Designing a nanobody against a Nitrospirota ATPase

The target is an ATPase from a Nitrospirota bacterium, or possibly one domain of it. The site is a largely helical surface, bordered by strands and loops, that mixes hydrophobic side chains with glutamates.

Target sequence: MFIRLIAPESLHLGFASAGVECIPVETAQDAWPVIAESIAQPDLAILLIATTIAEPWRAELEQVQASRAFPLILEIPDLAHEPPRGADILSSLMTRFGLKV

Starting nanobody: QVQLVESGGGLVQAGGSLRLSCGASGTTISIYVMGWYRQASGKQRELVASIASGDVILYADSVKGRFTISRDNAKNTVYLQMNSLKPEDTAVYYCKASRIVNGRAISYWGQGTQVTVSS

Co-folded model of the target and the binder:
């Protein structure tokens, strides 16, 4: 089981350091094939998507989540100035949803 | 070299049906997210339908219930069955294959096939 992030490259550093597989996507228009490939992966536990990438696809993501137990799909907020460290975001998400490392 | 070739486009009356085919060579389509996109004159290219491994299928709202994407891995071909066609469906239809390789998305496009729906 692994964790993947779909986000602009600027958000990758802290997540990559925490062992998250990061796939660069710079525009939401191009995101769907990457999202669909990720959802089809049998060993993906968590799919993290930057909010700006996920926004046009929320209805579709919601439909997929209703029909599948995995992956858990979570949005990562897009911060306008300093991006938070990815490891801190990942740790906060694990605590909030009761997930263990 | 990966090549995608669309076929099955043409002129059809409103209410009619067409089946588009996208044949692939140089790879096997089962490892790709396959998609149909369309571009009407003066408009941006938009996703119509996609199919990934397993049951991961998406349709644009404008075509739900009328269009069906499918694939035949043995023939290395993806299909778009288009029923109840409307003049608004008139566009060039493109096949796209996408996958992630070494942490990056790669894509291949077909040349497009014209679909024209007359009222």
């Amino acid at each position: 089981m692994f964790i993947r992030l779909i986000a602009p490259e600027s958000l990758h550093l802290g997540f990559a350091s925490a062992g998250v597989e990061c796939i660069p996507v710079e525009t939401a228009q191009d995101a769907w094939p990457v999202i669909a490939e990720s959802i089809a992966q049998p060993d993906l536990a968590i799919l993290l998507i930057a909010t700006t990438i996920a926004e046009p696809w929320r209805a579709e993501l919601e439909q997929v989540q209703a029909s599948r137990a995995f992956p858990l799909i979570l949005e990562i907020p897009d911060l306008a100035h300093e991006p938070p460290r990815g490891a801190d975001i990942l740790s906060s998400l694990m605590t909030r949803f009761g997930l263990k490392v | 070299q990966v090549q995608l070739v669309e076929s099955g486009g043409g002129l059809v009356q409103a209410g009619g049906s067409l089946r588009l085919s996208c044949g692939a060579s140089g790879t096997t389509i089962s490892i790709y997210v396959m998609g149909w996109y369309r571009q009407a004159s003066g408009k941006q290219r938009e996703l119509v339908a996609s199919i990934a491994s397993g049951d991961v299928i998406l349709y644009a709202d404008s075509v739900k219930g009328r269009f069906t994407i499918s694939r035949d891995n043995a023939k290395n071909t993806v299909y778009l069955q288009m029923n109840s066609l409307k003049p608004e469906d008139t566009a060039v239809y493109y096949c796209k294959a996408s996958r992630i390789v070494n942490g990056r998305a790669i894509s291949y496009w077909g040349q497009g096939t014209q679909v024209t729906v007359s009222s």

Numbering is sequential along each chain and follows no antibody scheme. At the start, the nanobody lies across the target helix bearing Trp32, Pro33, Ala36 and Glu37, with CDR2 reaching toward target Glu60 and CDR3 toward target Ile23 and Pro24. Every structure and binding outcome here is a computational prediction, not a measurement. All substitutions are in the nanobody, and each variant is compared with the parent, the best design so far.

1. What happens on changing glycine 103 to serine and arginine 104 to proline in CDR3? Prediction: The variant ranks far lower and is set aside. Ser103 settles against target Pro24, but Pro104 gives up the arginine's salt bridge with target Glu9 and only grazes Pro24. Nearby, Ile100 shifts from target Ile23 to Val34. Replacing a flexible glycine and adding a rigid proline may distort the loop, though neither substitution can be blamed alone.

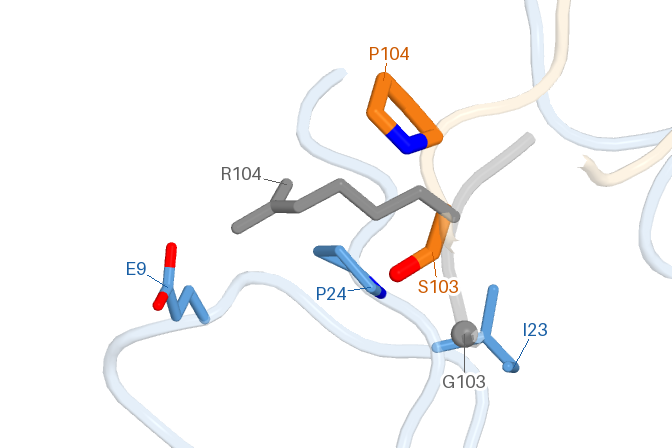
Glycine 103 to serine and arginine 104 to proline near target Glu9, Ile23 and Pro24, with old side chains gray, new ones orange and target residues blue. Throughout, dashed lines are the polar contacts of just the one model drawn; the text goes by what most predictions agree on, which may be fewer bonds.

2. How does valine 33 to leucine, in CDR1, affect binding? Prediction: It is expected to give a much weaker binder. Val33 rests against Pro33, Ala36 and Glu37 on the target helix, whereas the leucine variant cannot be placed reliably. The longer side chain may not fit so close to the helix.

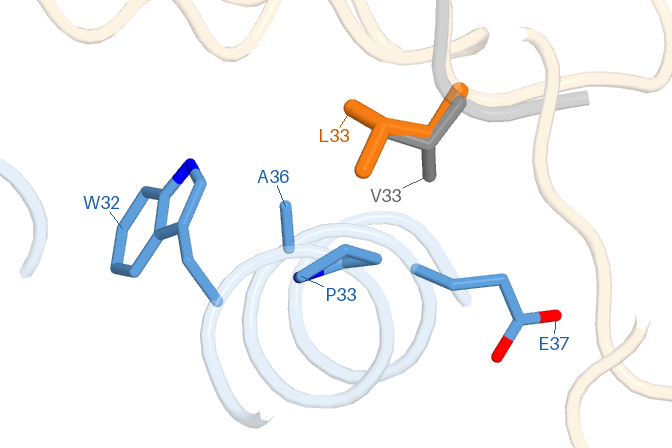
Valine 33 to leucine, with target Trp32, Pro33, Ala36 and Glu37.

3. What if valine 33 to leucine is combined with leucine 58 to tyrosine in CDR2? Prediction: The pair is computed to be unfavorable. Leu33 keeps target Pro33 and Ala36 but loses Glu37. Tyr58 adds target Trp57 to the Trp32 and Glu60 that leucine touched, while the binder's Leu47, Val56 and Ser98 all give up some packing. The setback is smaller than with Leu33 alone, so the aromatic ring may partly compensate.

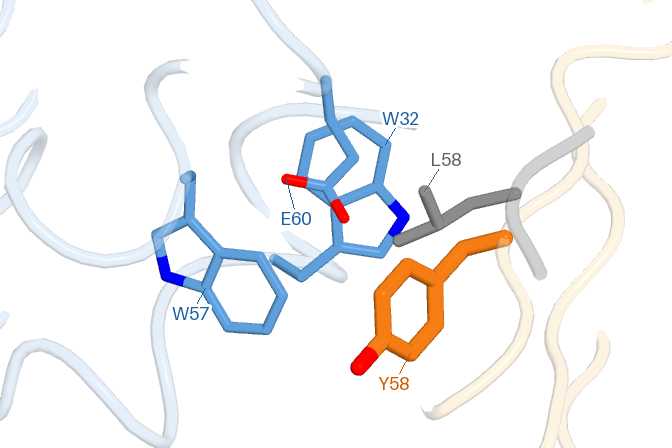
Leucine 58 to tyrosine, with target Trp32, Trp57 and Glu60.

4. What is the effect of isoleucine 100 to phenylalanine in CDR3? Prediction: Binding is predicted to be severely impaired. Ile100 lies against target Ile23 and Glu37, and with phenylalanine no dependable binding arrangement emerges. Both residues are hydrophobic, so the ring's size or shape is the likelier problem.

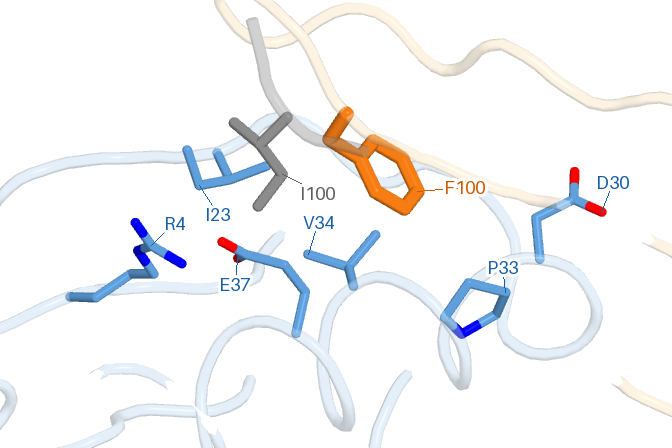
Isoleucine 100 to phenylalanine, with target residues including Ile23, Val34 and Glu37.

5. How does alanine 105 to threonine fare in CDR3? Prediction: It ranks about level with the parent, which is retained. Alanine just brushes target Val34, whereas threonine packs against it, as Ile100 now does too. Extra contact at this edge of the site apparently adds little.

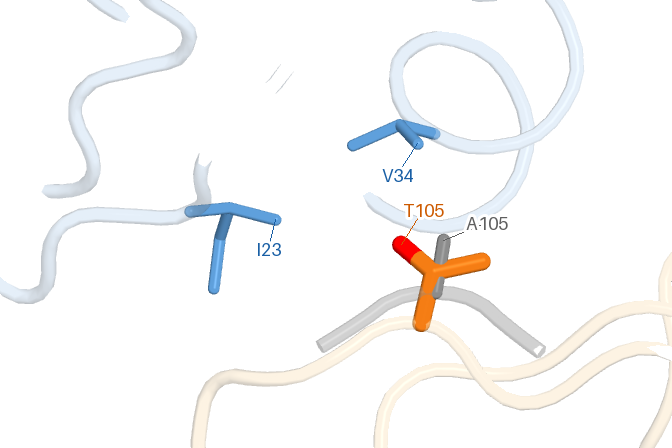
Alanine 105 to threonine, with target Ile23 and Val34.

6. What does valine 33 to glutamine do in CDR1? Prediction: The substitution is computed to be strongly unfavorable. The valine's fit against target Pro33, Ala36 and Glu37 gives way to an uncertain placement of the nanobody. Polar glutamine and nonpolar leucine both outreach valine, which suggests that space is limiting here.

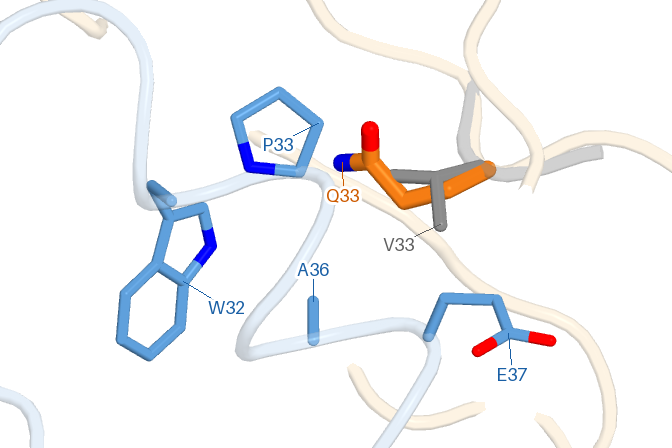
Valine 33 to glutamine, with target Trp32, Pro33, Ala36 and Glu37.

7. What follows from leucine 58 to isoleucine in CDR2? Prediction: The modelled interface improves, and this variant becomes the parent. Ile58 keeps target Trp32 and Glu60 and also reaches Gln63. Elsewhere, the Gly54 backbone gains a hydrogen bond to target Arg68, and Ile100 picks up target Val34. Isoleucine is the same size as leucine but branches at the beta carbon, next to the backbone, which may seat CDR2 better.

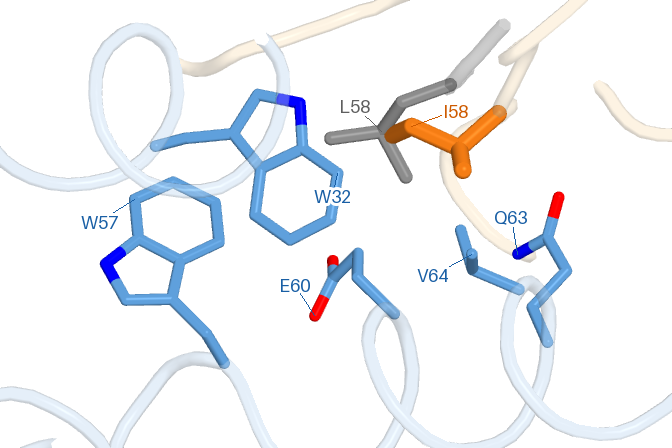
Leucine 58 to isoleucine, with target Trp32, Trp57, Glu60, Gln63 and Val64.

8. How do serine 98 to threonine and glycine 103 to arginine fare together in CDR3? Prediction: The variant is expected to be a stronger binder, and both substitutions are carried forward. Thr98 meets target Pro33 as serine did, with an added methyl group that could suit the nonpolar ring. Arg103 lies along target Glu21 and Ile23, where glycine only skimmed the strand. This variant alone cannot apportion the credit.

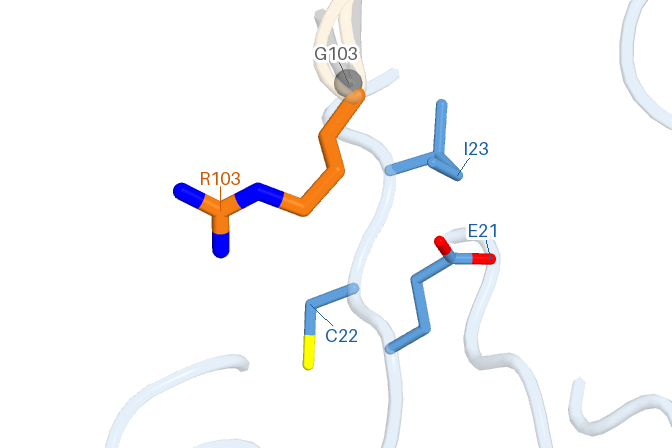
Glycine 103 to arginine, with target Glu21, Cys22 and Ile23.

9. What comes of isoleucine 100 to valine in CDR3? Prediction: The ranking is essentially unchanged, so Ile100 stays. The shorter valine retains target Glu37 but lets go of Ile23 and Val34, and Arg104 loses its salt bridge with target Glu9. Those contacts seem dispensable here, so losing that bridge probably does not by itself explain variant 1.

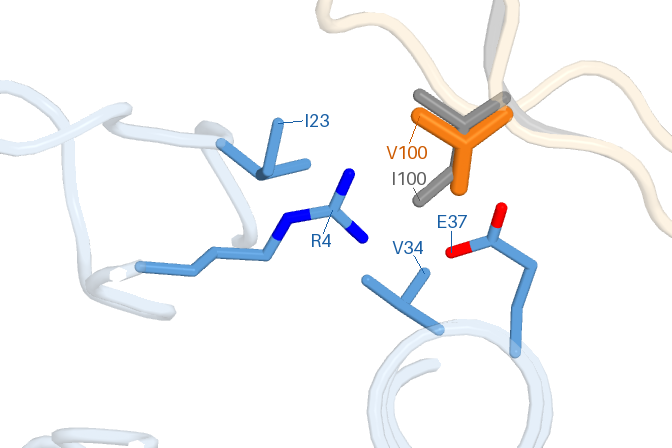
Isoleucine 100 to valine, with target Arg4, Ile23, Val34 and Glu37.

10. Does glycine 54 to alanine, in CDR2, make a difference? Prediction: It is computed to be neutral and is not adopted. The backbone hydrogen bond to target Arg68 disappears, and alanine makes no consistent contact. Salt bridges form instead from Asp55 to target Arg68 and from Arg103 to target Glu21, perhaps an even exchange of polar interactions.

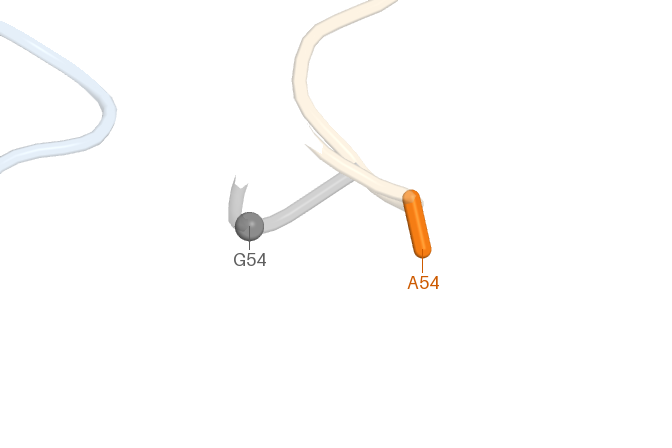
Glycine 54 to alanine, with the old binder laid onto the new pose and no target residue near enough to draw.

11. What is the result of serine 50 to tyrosine in CDR2? Prediction: The modelled interface deteriorates sharply. Serine's hydrogen bond to target Trp32 is replaced by ring packing against Trp32 and Pro33. Meanwhile Leu47, Val56 and Ile58 lose hold of target Trp32, Ile39 and Gln63, respectively. The bulky ring probably props the two surfaces apart.

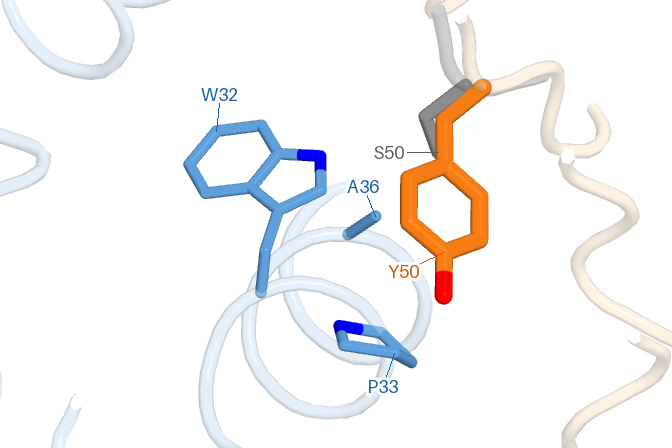
Serine 50 to tyrosine, with target Trp32, Pro33 and Ala36.

12. How does the design respond to aspartate 55 to threonine in CDR2? Prediction: Binding is expected to stay about the same, and the parent stands. Either side chain makes only glancing contact with target Arg68. The variant lacks both the negative charge and Gly54's hydrogen bond to that arginine, suggesting that neither contributes much.

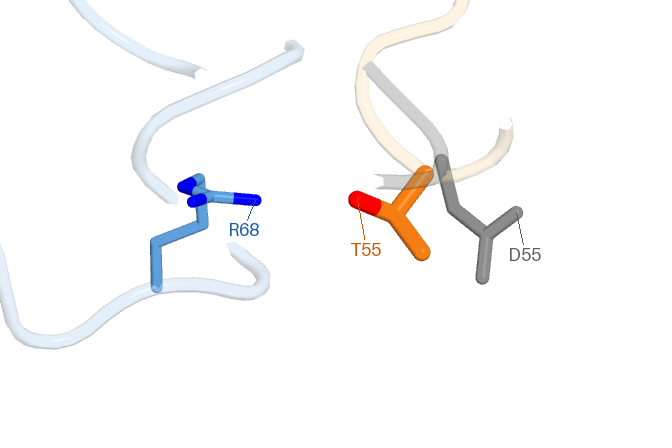
Aspartate 55 to threonine, with target Arg68.

13. What does valine 33 to leucine do in CDR1 of the current parent? Prediction: This variant ranks far lower. Leu33 touches target Pro33 and Ala36 but not Glu37. Although Ile58 gains target Val64, Ala52 loses target Ala36, Val56 loses target Ile39, and Gly54 loses its bond to target Arg68. A longer residue at 33 appears to push neighboring CDR2 out of place.

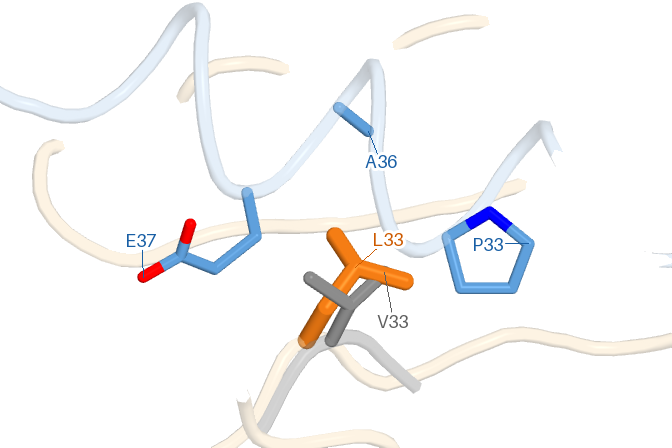
Valine 33 to leucine, with target Pro33, Ala36 and Glu37.

14. What about valine 56 to isoleucine in CDR2? Prediction: It is predicted to improve binding and joins the parent. Ile56 keeps target Ile39 and Ala40, leaves Ala36, and extends to Val64 and Arg68. The Ile57 backbone gains a hydrogen bond to target Gln63, while Ile58 loses contact with that glutamine and Ser50 loses its bond to target Trp32. The extra carbon plausibly helps span the hydrophobic surface between the target's helices.

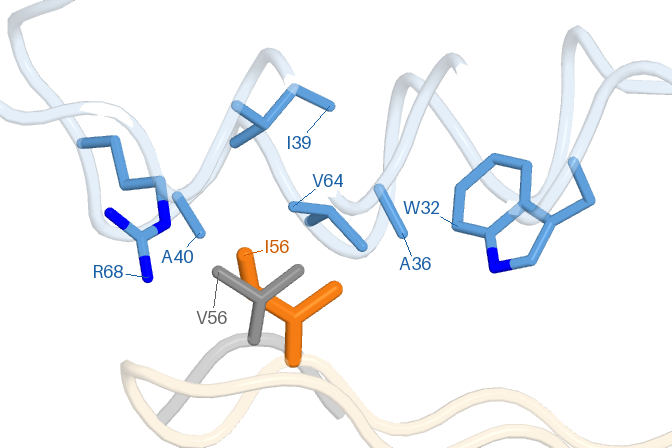
Valine 56 to isoleucine, with target residues including Ile39, Ala40, Val64 and Arg68.

15. Where does isoleucine 57 to threonine, in CDR2, leave the design? Prediction: It is expected to be a weaker binder, so Ile57 remains. The backbone hydrogen bond to target Gln63 fades to a marginal contact, although Ser50 regains its bond to target Trp32. Threonine has the same backbone groups, so the effect is presumably indirect, with isoleucine helping to position this stretch.

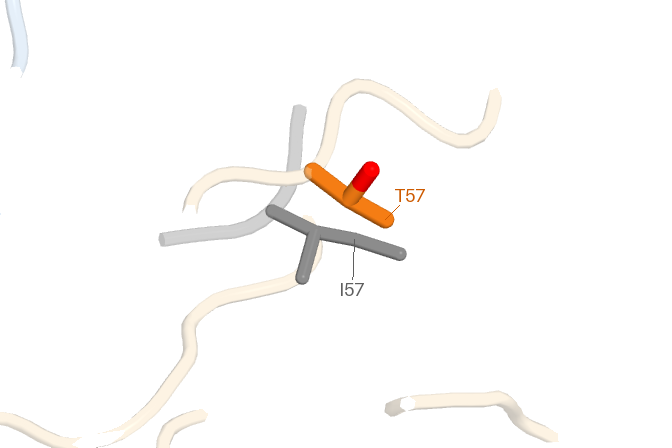
Isoleucine 57 to threonine, with no target residue near enough to draw.

16. What happens with arginine 103 to glycine, restoring the original CDR3 residue? Prediction: The two designs rank about equally, and Arg103 is kept. Packing against target Glu21 and Ile23 dwindles to light contact with Cys22, Ile23 and Pro24. This points to Thr98 as the likelier source of the gain in variant 8, although the parent has changed since then.

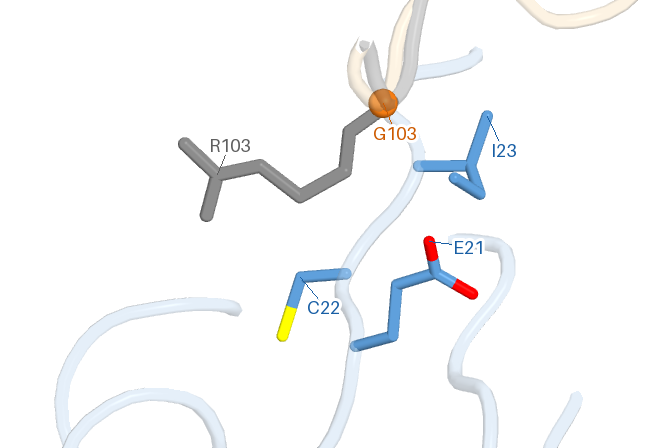
Arginine 103 to glycine, with target Glu21, Cys22 and Ile23.

17. What is the effect of serine 50 to threonine in CDR2? Prediction: The modelled interface is no better or worse, and Ser50 stays. Serine scarcely reaches target Trp32 in this parent, while threonine both packs against it and forms a hydrogen bond. There seems to be room for a methyl group, but the added contacts bring no evident benefit.

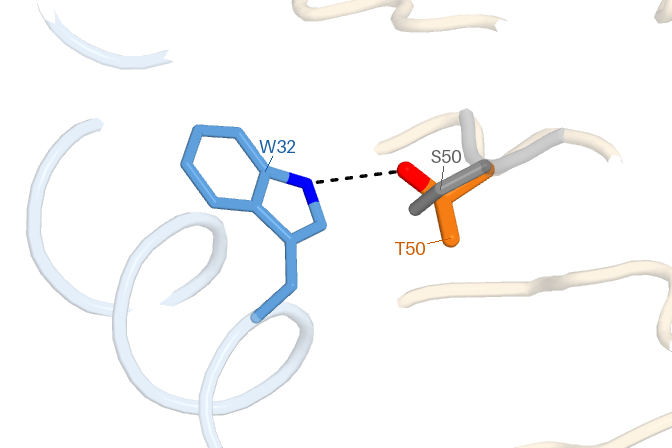
Serine 50 to threonine, with target Trp32.

18. How does serine 50 to arginine in CDR2 fare alongside isoleucine 100 to alanine in CDR3? Prediction: The pair is computed to be highly unfavorable. The parent has Ser50 beside target Trp32 and Ile100 against target Ile23, Val34 and Glu37, but the variant has no trustworthy pose. Arginine may crowd the tryptophan, or alanine may leave too little packing; the two effects cannot be separated.

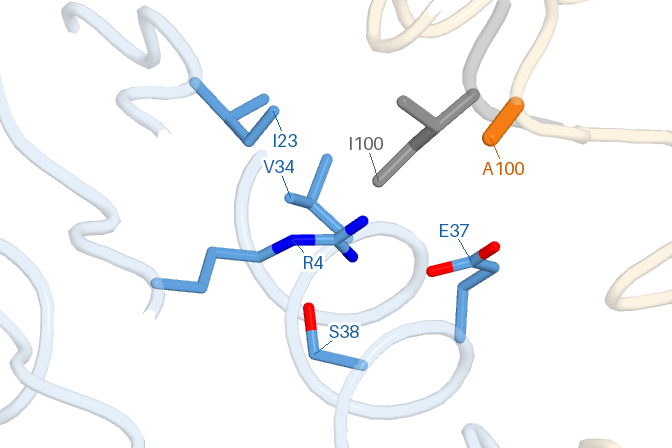
Isoleucine 100 to alanine, with the variant laid onto the earlier design's pose near target residues including Ile23, Val34 and Glu37.

19. What follows from isoleucine 100 to histidine in CDR3? Prediction: Binding is predicted to be greatly impaired. His100 retains target Val34 but loses Ile23 and Glu37. Valine also shed contacts here without a penalty, so the loss may matter less than shape: like phenylalanine, histidine brings a flat ring to a spot that seems to suit branched aliphatic groups.

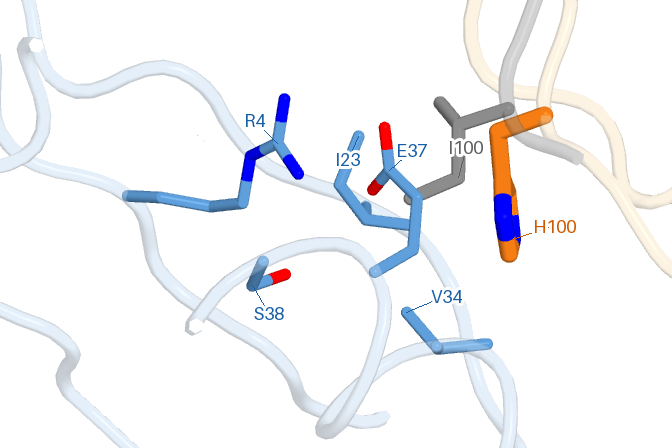
Isoleucine 100 to histidine, with target residues including Ile23, Val34 and Glu37.

The best design overall is variant 14, which ranks far above the start and has a confidently predicted interface. It carries valine 56 to isoleucine, leucine 58 to isoleucine, serine 98 to threonine and glycine 103 to arginine.

Final nanobody: QVQLVESGGGLVQAGGSLRLSCGASGTTISIYVMGWYRQASGKQRELVASIASGDIIIYADSVKGRFTISRDNAKNTVYLQMNSLKPEDTAVYYCKATRIVNRRAISYWGQGTQVTVSS

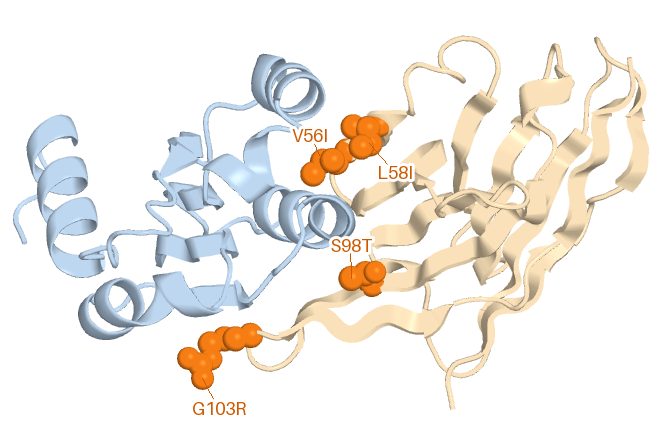
The final complex, with the target pale blue, the binder pale orange and side chains that differ from the start as orange spheres.

What does this target want from a binder? The predictions favor compact, beta-branched side chains fitted closely around its helices. In CDR2, that means Ile56 against target Ile39, Ala40, Val64 and Arg68, Ile57 with its backbone bonded to target Gln63, and Ile58 against target Trp32, Trp57 and Glu60. Framework Leu47 shares those tryptophans, Ala52 covers target Ala36, and the Arg45 backbone bonds to target Gln29. Valine is preferred at binder position 33, over target Pro33, Ala36 and Glu37, and a small serine or threonine at 50. In CDR3, the predictions favor isoleucine or valine at 100, and probably threonine at 98.

Binder positions 54, 55, 103 and 105 each tolerate the single substitution tried, and added polar contacts do not reliably raise the ranking. The predictions argue against longer side chains at 33, bulk at 50, threonine at 57, aromatic rings at 100, and the pairing of Ser103 with Pro104.